# Mutations in a minibinder against an Enterobacterales acyl-CoA thioesterase

Target, an acyl-CoA thioesterase from Enterobacterales (possibly one domain of it): MFSKIYEVDESHIDFQGVVDGLYYPFYMEWARHAFMREALGIDIEEEFKQGRLYMVLEYSLRFRQSLKKGDTLEVTCQLEKNVKRNRSTSLSRSA

Starting minibinder, 66 residues: SEEALRLLLDGGEAVFPFSARDPSGDLILPAEMKVRHSSDPDPPARFEVIEYRDGDARVIRIRRVN

Structure prediction before any mutation:
């Protein structure tokens, strides 16, 4: 399983002393780029030079706990098909 | 998964699931990015941010609108 470790920096912190919720997408983006390069062999910058774009269409995240300066965050990243349609139908299919 | 990689490389869509935890292993941050491979020139990206609470959790969705 691919993962990266990041340390929370002062610049990531909001006025309450915790990581701004909108800063989490940066950790995700950094981990995705590393995953694509190191595990998938895809260098996004080189792909762009070849006319191939990897556009982010949507971020979705959920969190209960805030991180503080000096905390570390281990981010895992994987790749799956974009097929989420069947989640509810597996629970409700009866004739 | 090899199927997801192949779909992404062929100009399809794929999802990058994420999890995050602190050193204690107690922090769980279910997250995902939806990514599309394309050869089309992109306009400057515009995003819609939707944030709400679900119990003691915060939910953030950031979606490209163009």
């Amino acid at each position: 399983m691919f993962s990266k470790i990041y340390e929370v920096d002062e610049s990531h912190i909001d006025f309450q002393g915790v990581v701004d919720g909108l800063y989490y997408p940066f950790y995700m983006e950094w981990a995705r780029h590393a995953f694509m390069r190191e595990a998938l062999g895809i260098d996004i910058e080189e792909e762009f030079k070849q006319g191939r774009l990897y556009m982010v269409l949507e971020y979705s995240l959920r969190f209960r706990q805030s991180l503080k300066k000096g905390d570390t965050l281990e981010v895992t990243c994987q790749l799956e098909k974009n097929v989420k349609r069947n989640r509810s139908t597996s629970l409700s299919r009866s004739a | 998964s090899e199927e997801a990689l192949r779909l992404l490389l062929d100009g399809g869509e794929a999802v990058f699931p994420f999890s995050a935890r602190d050193p204690s292993g107690d922090l769980i941050l279910p997250a995902e990015m939806k990514v599309r491979h394309s050869s089309d020139p992109d306009p400057p990206a515009r995003f819609e941010v939707i944030e709400y609470r679900d119990g003691d959790a915060r939910v953030i969705r950031i979606r490209r609108v163009n």

The site comprised exposed target strands around Leu53 to Phe63 and Glu74 to Glu80, together with helical residues including Tyr24, Met28, Arg32 and Phe35. The binder, a helix and four strands, paired with those stretches through backbone hydrogen bonds and set side chains from its first and second strands against the helical residues. All structures and binding outcomes below were computed, and none was measured. Each step mutated the incumbent, the best design up to that point, and was compared with it.

Step 1. Leu8Gln, Glu13Ile and Phe16Leu were made together in the binder. Helical Leu8 had rested on target Tyr54. In the first strand, Glu13 had touched target Leu57, and Phe16 had sat among target Arg32, Phe35, Met36, Cys77 and Leu79. For this variant, the predicted strength of binding shrank sharply. No reliable complex was obtained. Reduced hydrophobic packing at positions 8 and 16 was a plausible cause, but the mutations could not be separated.

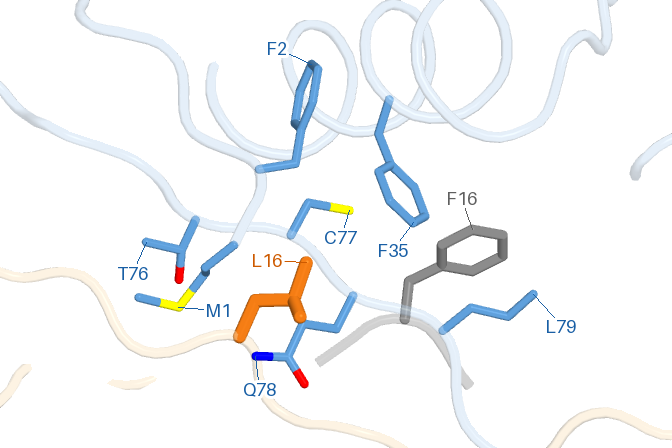
Phe16Leu overlaid on the earlier pose near target Phe35, Cys77 and Leu79, with the old side chain gray, the new one orange and target residues blue. Throughout, dashed lines are the polar contacts of just the one model drawn; the text goes by what most predictions agree on, which may be fewer bonds.

Step 2. Glu3Phe, Phe16Met and Ala31Thr altered a helix position without steady target contact, the aromatic residue beside target Phe35, and a second-strand alanine lying against target Met28 and Leu61. The prediction was greatly reduced binding. The binder could not be placed with confidence. Flexible methionine may have replaced the ring poorly, or threonine may have crowded its neighbors, but neither was tested alone.

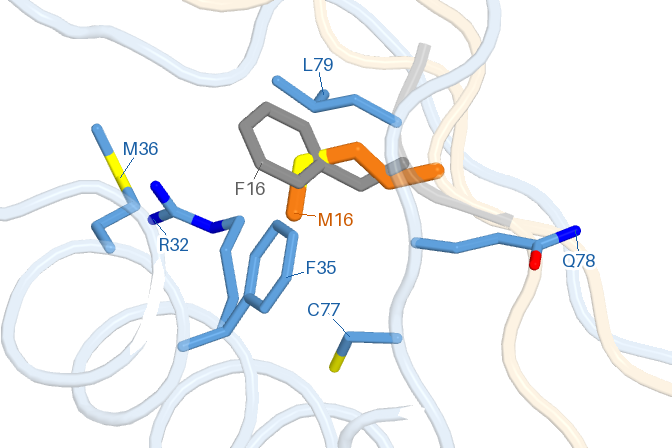
Phe16Met among target Arg32, Phe35, Met36 and Leu79.

Step 3. Phe16Gln was combined with the loop mutations Leu27Ile and Pro41Ile. Unlike the well-packed Phe16, Leu27 had no consistent partner, and Pro41 had only grazed target Leu53. Together these mutations were predicted to disfavor binding. The resulting pose was uncertain. A polar amide probably suited the largely nonpolar surroundings of position 16 poorly, although the loop changes may also have mattered.

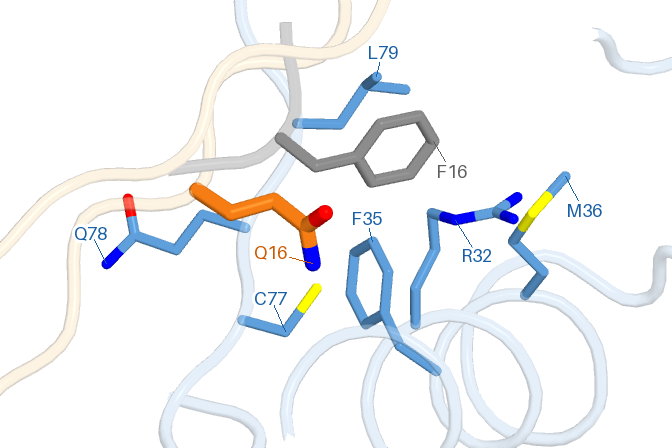
Phe16Gln overlaid on the earlier pose, with target Arg32, Phe35, Met36 and Cys77.

Step 4. Phe18Arg replaced a first-strand ring that had packed against target Met28, Arg32, Val75 and Cys77. For the Phe18Arg variant, the computed strength of binding fell steeply, and the starting design remained the incumbent. No dependable pose emerged. The likely difficulty was the placement of a positive charge in a hydrophobic patch, next to the like-charged target Arg32.

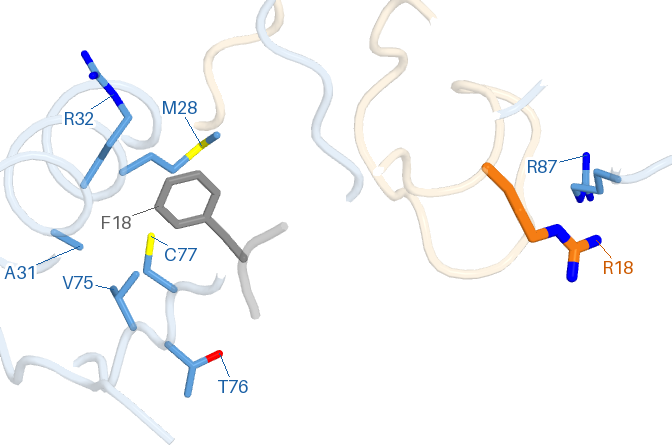
Phe18Arg overlaid on the earlier pose, with target Met28, Arg32, Val75 and Cys77.

Step 5. Ala20Leu enlarged a first-strand residue that had lightly brushed target Leu73, Glu74 and Val75. The predicted call was greatly enhanced binding, and the variant became the incumbent. Leu20 packed against target Tyr24, Leu73 and Val75, suggesting that it filled hydrophobic space beyond the reach of a methyl group. Elsewhere, binder Arg61 gained a salt bridge to target Glu58, while binder Asp56 lost its bridge to target Arg64.

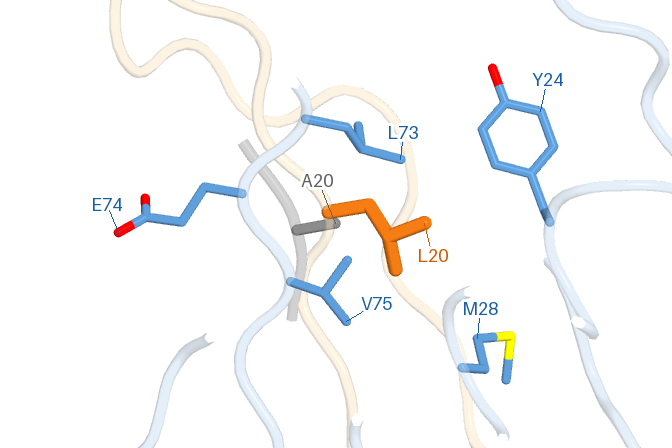
Ala20Leu beside target Tyr24, Met28, Leu73 and Val75.

Step 6. Met33Trp, Ser38Glu and Val59Trp were introduced together. Second-strand Met33 had nestled among target Met28, Glu29, Arg32, Val56 and Tyr59, Ser38 had paired with the backbone of target Leu53, and fourth-strand Val59 had touched target Arg62. These mutations within the binding region were predicted to disfavor binding strongly. Their contacts could not be reliably assigned. Tryptophan may have been too bulky for the enclosed position 33, though its effect was not isolated.

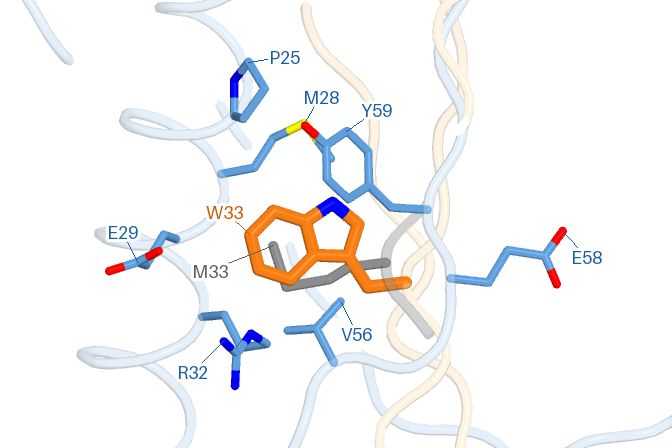
Met33Trp among target Met28, Glu29, Arg32, Val56 and Tyr59.

Step 7. Glu32Asn shortened and neutralized a second-strand residue whose backbone had hydrogen-bonded to target Ser60. For this variant, the predicted strength of binding declined, so Glu32 was kept. Asn32 preserved the backbone bond, and some packing was even added elsewhere, including binder Leu9 against target Tyr54. The contacts did not explain the decline.

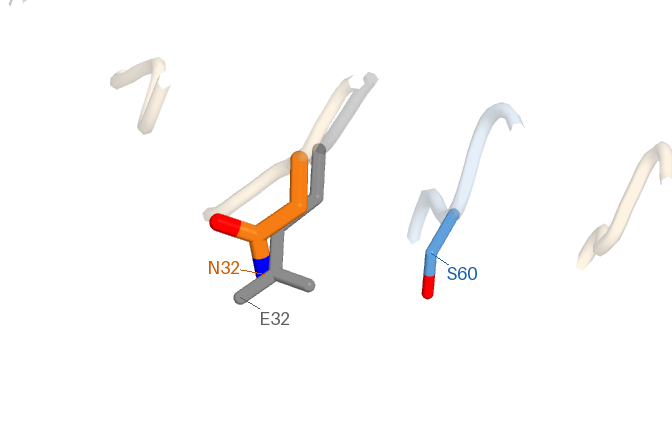
Glu32Asn next to target Ser60.

Step 8. Phe16Thr, made alone, exchanged the ring lying among target Arg32, Phe35, Met36, Cys77 and Leu79 for a small polar side chain. The prediction was much weaker binding. The complex again lacked a trustworthy pose. This step isolated position 16 and, in agreement with the earlier leucine, methionine and glutamine variants, suggested that the pocket needed a large aromatic group.

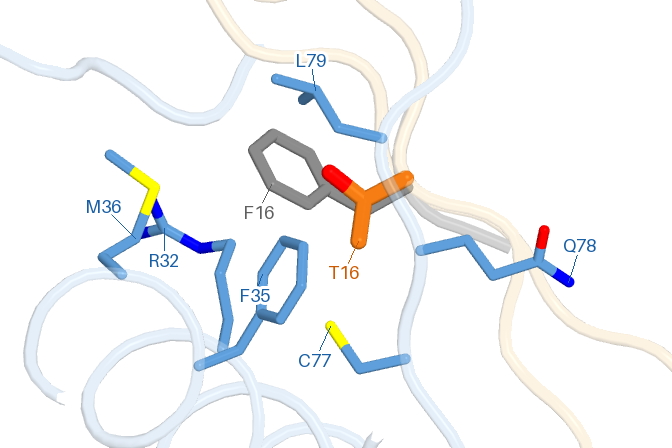
Phe16Thr with target Arg32, Phe35, Met36, Cys77 and Leu79.

Step 9. Pro30Glu changed a second-strand residue that had leaned on target Arg62 and bonded to its backbone. This mutation within the binding region was predicted to favor binding, and it joined Ala20Leu in the incumbent. Glu30 kept the backbone bond and formed a salt bridge with target Arg64. Binder Leu27 and Ile28 gained backbone hydrogen bonds to target Gln65, and binder Pro23 reached target Thr72. The acid probably suited this arginine-bearing edge, and removing proline may also have let the strand pairing extend.

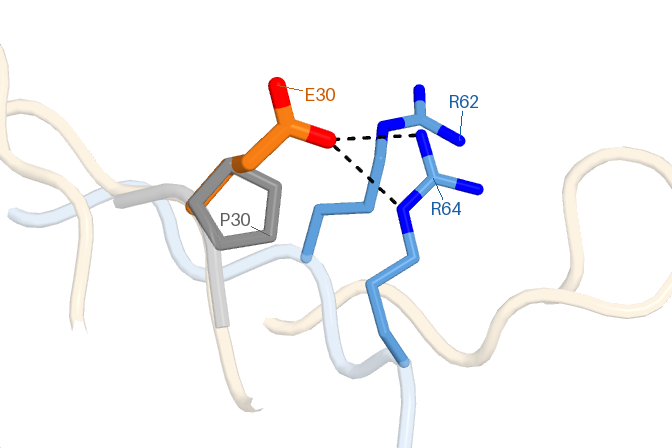
Pro30Glu beside target Arg62 and Arg64.

Step 10. Ile28Pro altered the start of the second strand, where isoleucine had packed against target Tyr24, Gln65 and Leu67 and paired with the backbone of target Arg64 and Gln65. For the Ile28Pro variant, the modelled strength of binding shrank. Pro28 made no lasting target contact, and the bridge from binder Glu30 to target Arg64 disappeared. Proline's constrained backbone and missing amide hydrogen may have distorted the strand, a cost distinct from losing side-chain contacts.

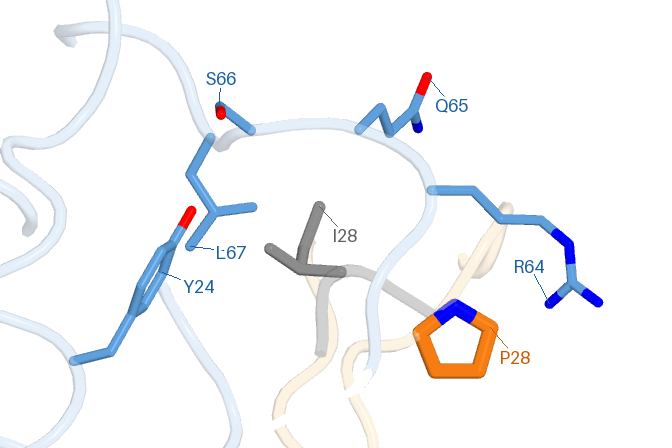
Ile28Pro near target Tyr24, Arg64, Gln65 and Leu67.

Step 11. Ile28Val shortened the same isoleucine, which lay against target Tyr24, Gln65 and Leu67, by one carbon. The predicted call was essentially unchanged binding, and the incumbent stood. Val28 reproduced both the packing and the backbone pairing, presumably because it shared isoleucine's branched, strand-favoring shape.

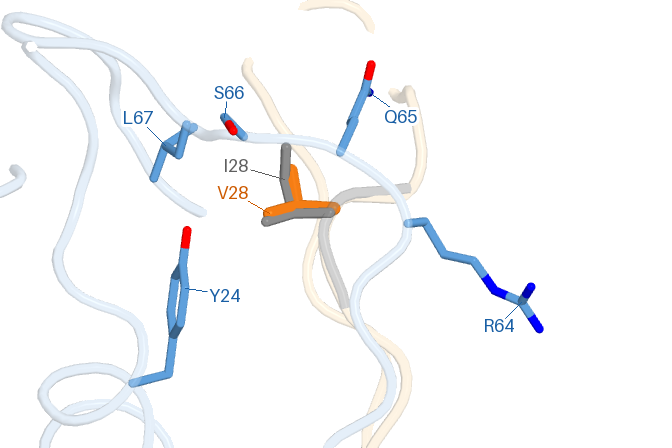
Ile28Val near target Tyr24, Arg64, Gln65 and Leu67.

Step 12. Ile28Glu put an acid where isoleucine had met target Tyr24, Gln65 and Leu67. This mutation had a roughly neutral predicted influence on binding and was not retained. Glu28 only skimmed target Phe63, and binder Glu30 lost its salt bridge, while binder Leu27 picked up packing against target Gln65 and Leu67. That neighbor may have compensated. Evidently neither the Ile28 contacts nor the bridge was indispensable, which supported a backbone explanation for the proline result.

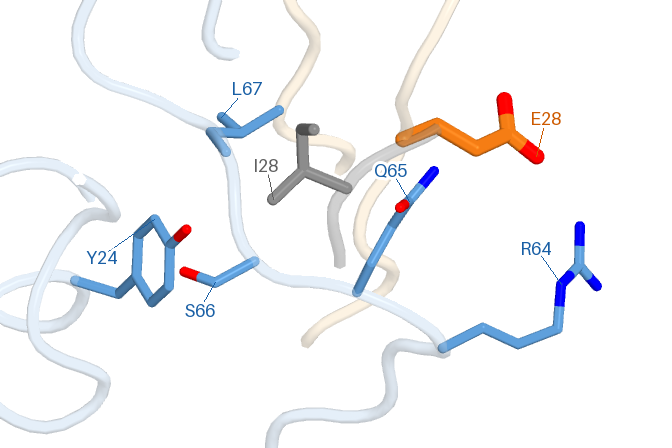
Ile28Glu near target Tyr24, Arg64, Gln65 and Leu67.

Step 13. Arg21Asp reversed the charge of a first-strand residue that had paired with target Glu74 through the backbone. For this variant, the expected strength of binding persisted, and Arg21 stayed. Asp21 maintained the hydrogen bond while bringing its negative charge close to that glutamate. The position appeared to contribute mainly through its backbone.

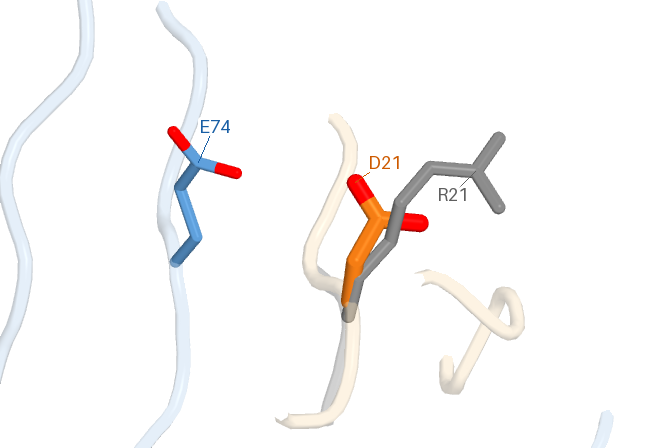
Arg21Asp next to target Glu74.

Step 14. Ser19Ile, Lys34Pro and Ser38Thr were combined. The serines had made backbone bonds to target Thr76 and Leu53, respectively. Second-strand Lys34 had paired with target Leu57 and Glu58, packing against the former and forming a salt bridge with the latter. The prediction was enhanced binding, and all three mutations entered the incumbent. Ile19 and Thr38 kept their backbone bonds, and Thr38 added packing against target Leu53 and Met55. Pro34 gave up the hydrogen bond and salt bridge to target Glu58, but remained bonded to target Leu57 and lay against target Leu57, Glu58 and Arg85. Binder Glu3 also gained a bridge to target Lys81. Added packing may have outweighed the polar losses, but no single mutation could be credited.

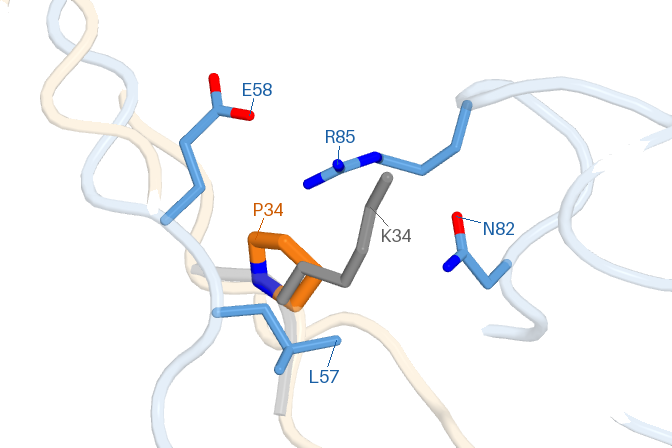
Lys34Pro with target Leu57, Glu58, Asn82 and Arg85.

Step 15. Ile28Val was repeated on the new incumbent, where Ile28 still touched target Tyr24, Gln65 and Leu67. Its computed influence on binding was about neutral, and isoleucine remained. Valine again held the same packing and backbone bonds, so the extra carbon appeared unnecessary in either background.

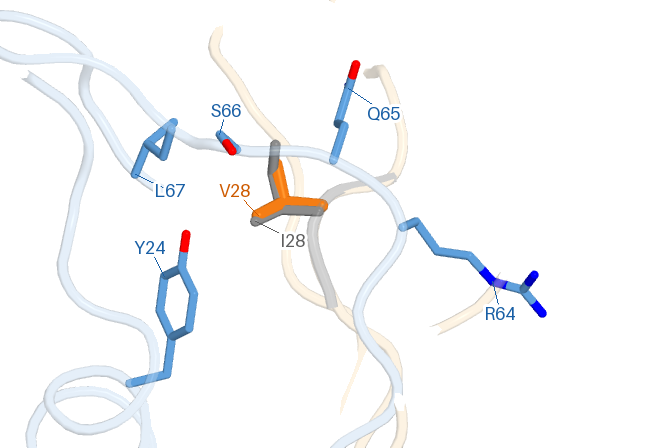
Ile28Val with target Tyr24, Gln65, Ser66 and Leu67.

Step 16. Arg64Gln changed the binder's own Arg64, a fourth-strand residue that had lain across target Met55 and Leu57 and bonded to the latter's backbone. For this variant, the predicted strength of binding dropped. Gln64 made only marginal contact with target Val56 and Leu57, and binder Asp42 lost its packing against target Leu53. Because the arginine had formed no salt bridge with the target, its long aliphatic stem was probably what glutamine failed to replace.

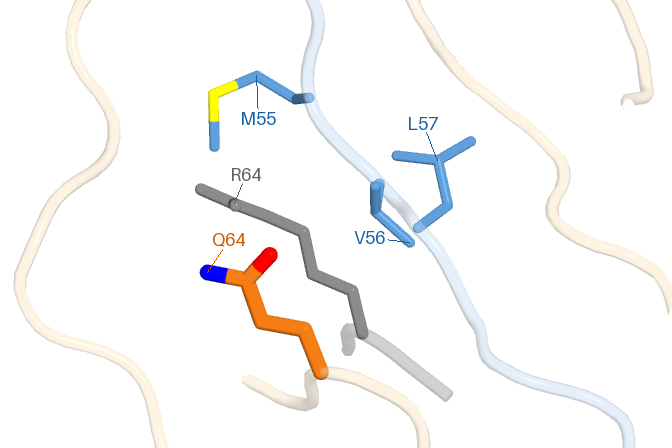
Arg64Gln beside target Met55, Val56 and Leu57.

Step 17. Ala14Val enlarged a first-strand residue that had touched target Leu79. The predicted call was little or no change in binding, and the incumbent was kept. Val14 met the same partner, while packing elsewhere showed both gains and losses. The added bulk probably brought no benefit because it reached no new target residue.

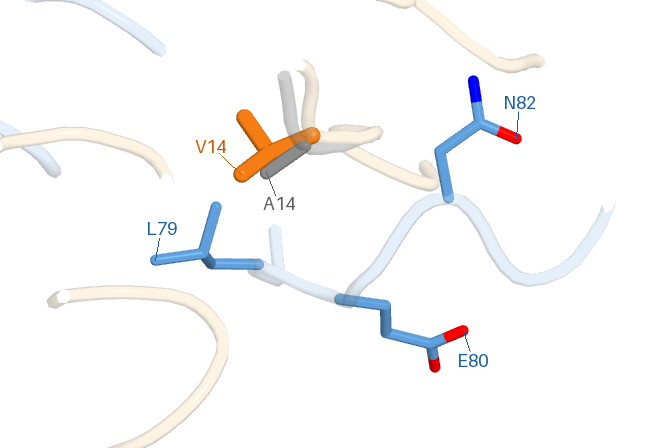
Ala14Val near target Leu79, Glu80 and Asn82.

The best design overall came from step 14. It carried Ser19Ile, Ala20Leu, Pro30Glu, Lys34Pro and Ser38Thr, had a confidently modelled interface, and was predicted to bind far better than the starting design.

Final minibinder: SEEALRLLLDGGEAVFPFILRDPSGDLILEAEMPVRHTSDPDPPARFEVIEYRDGDARVIRIRRVN

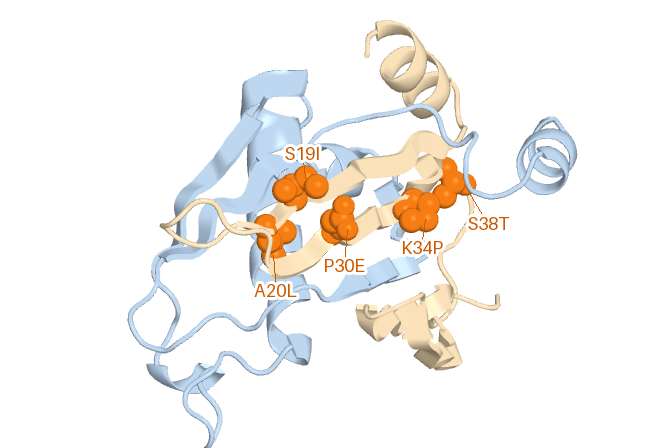
The final complex, with the target pale blue, the binder pale orange and side chains that differ from the start as orange spheres.

Against this target, the predictions favored backbone pairing along the exposed strands, supported by a well-filled hydrophobic center. On the binder's first strand, that meant aromatic rings at positions 16 and 18 and a leucine-sized nonpolar group at position 20, reaching target Tyr24, Leu73 and Val75. Binder Ala31 and Met33 completed the packing around target Met28, although neither was varied alone.

Around this center, the predictions favored glutamate at binder position 30, beside target Arg62 and Arg64, and at position 32, which formed a salt bridge to target Lys84 in the final model. They also favored a long side chain at binder position 64, and Ile19, Pro34 and Thr38 as a set. Binder positions 14 and 21 tolerated the substitutions tried, and position 28 accepted valine or glutamate. The changes to avoid, by prediction, were a small polar residue at position 16, a positive charge at 18, proline at 28, and shorter amides at 32 or 64. Extra bulk at position 33 remained suspect, but was tried only alongside other mutations.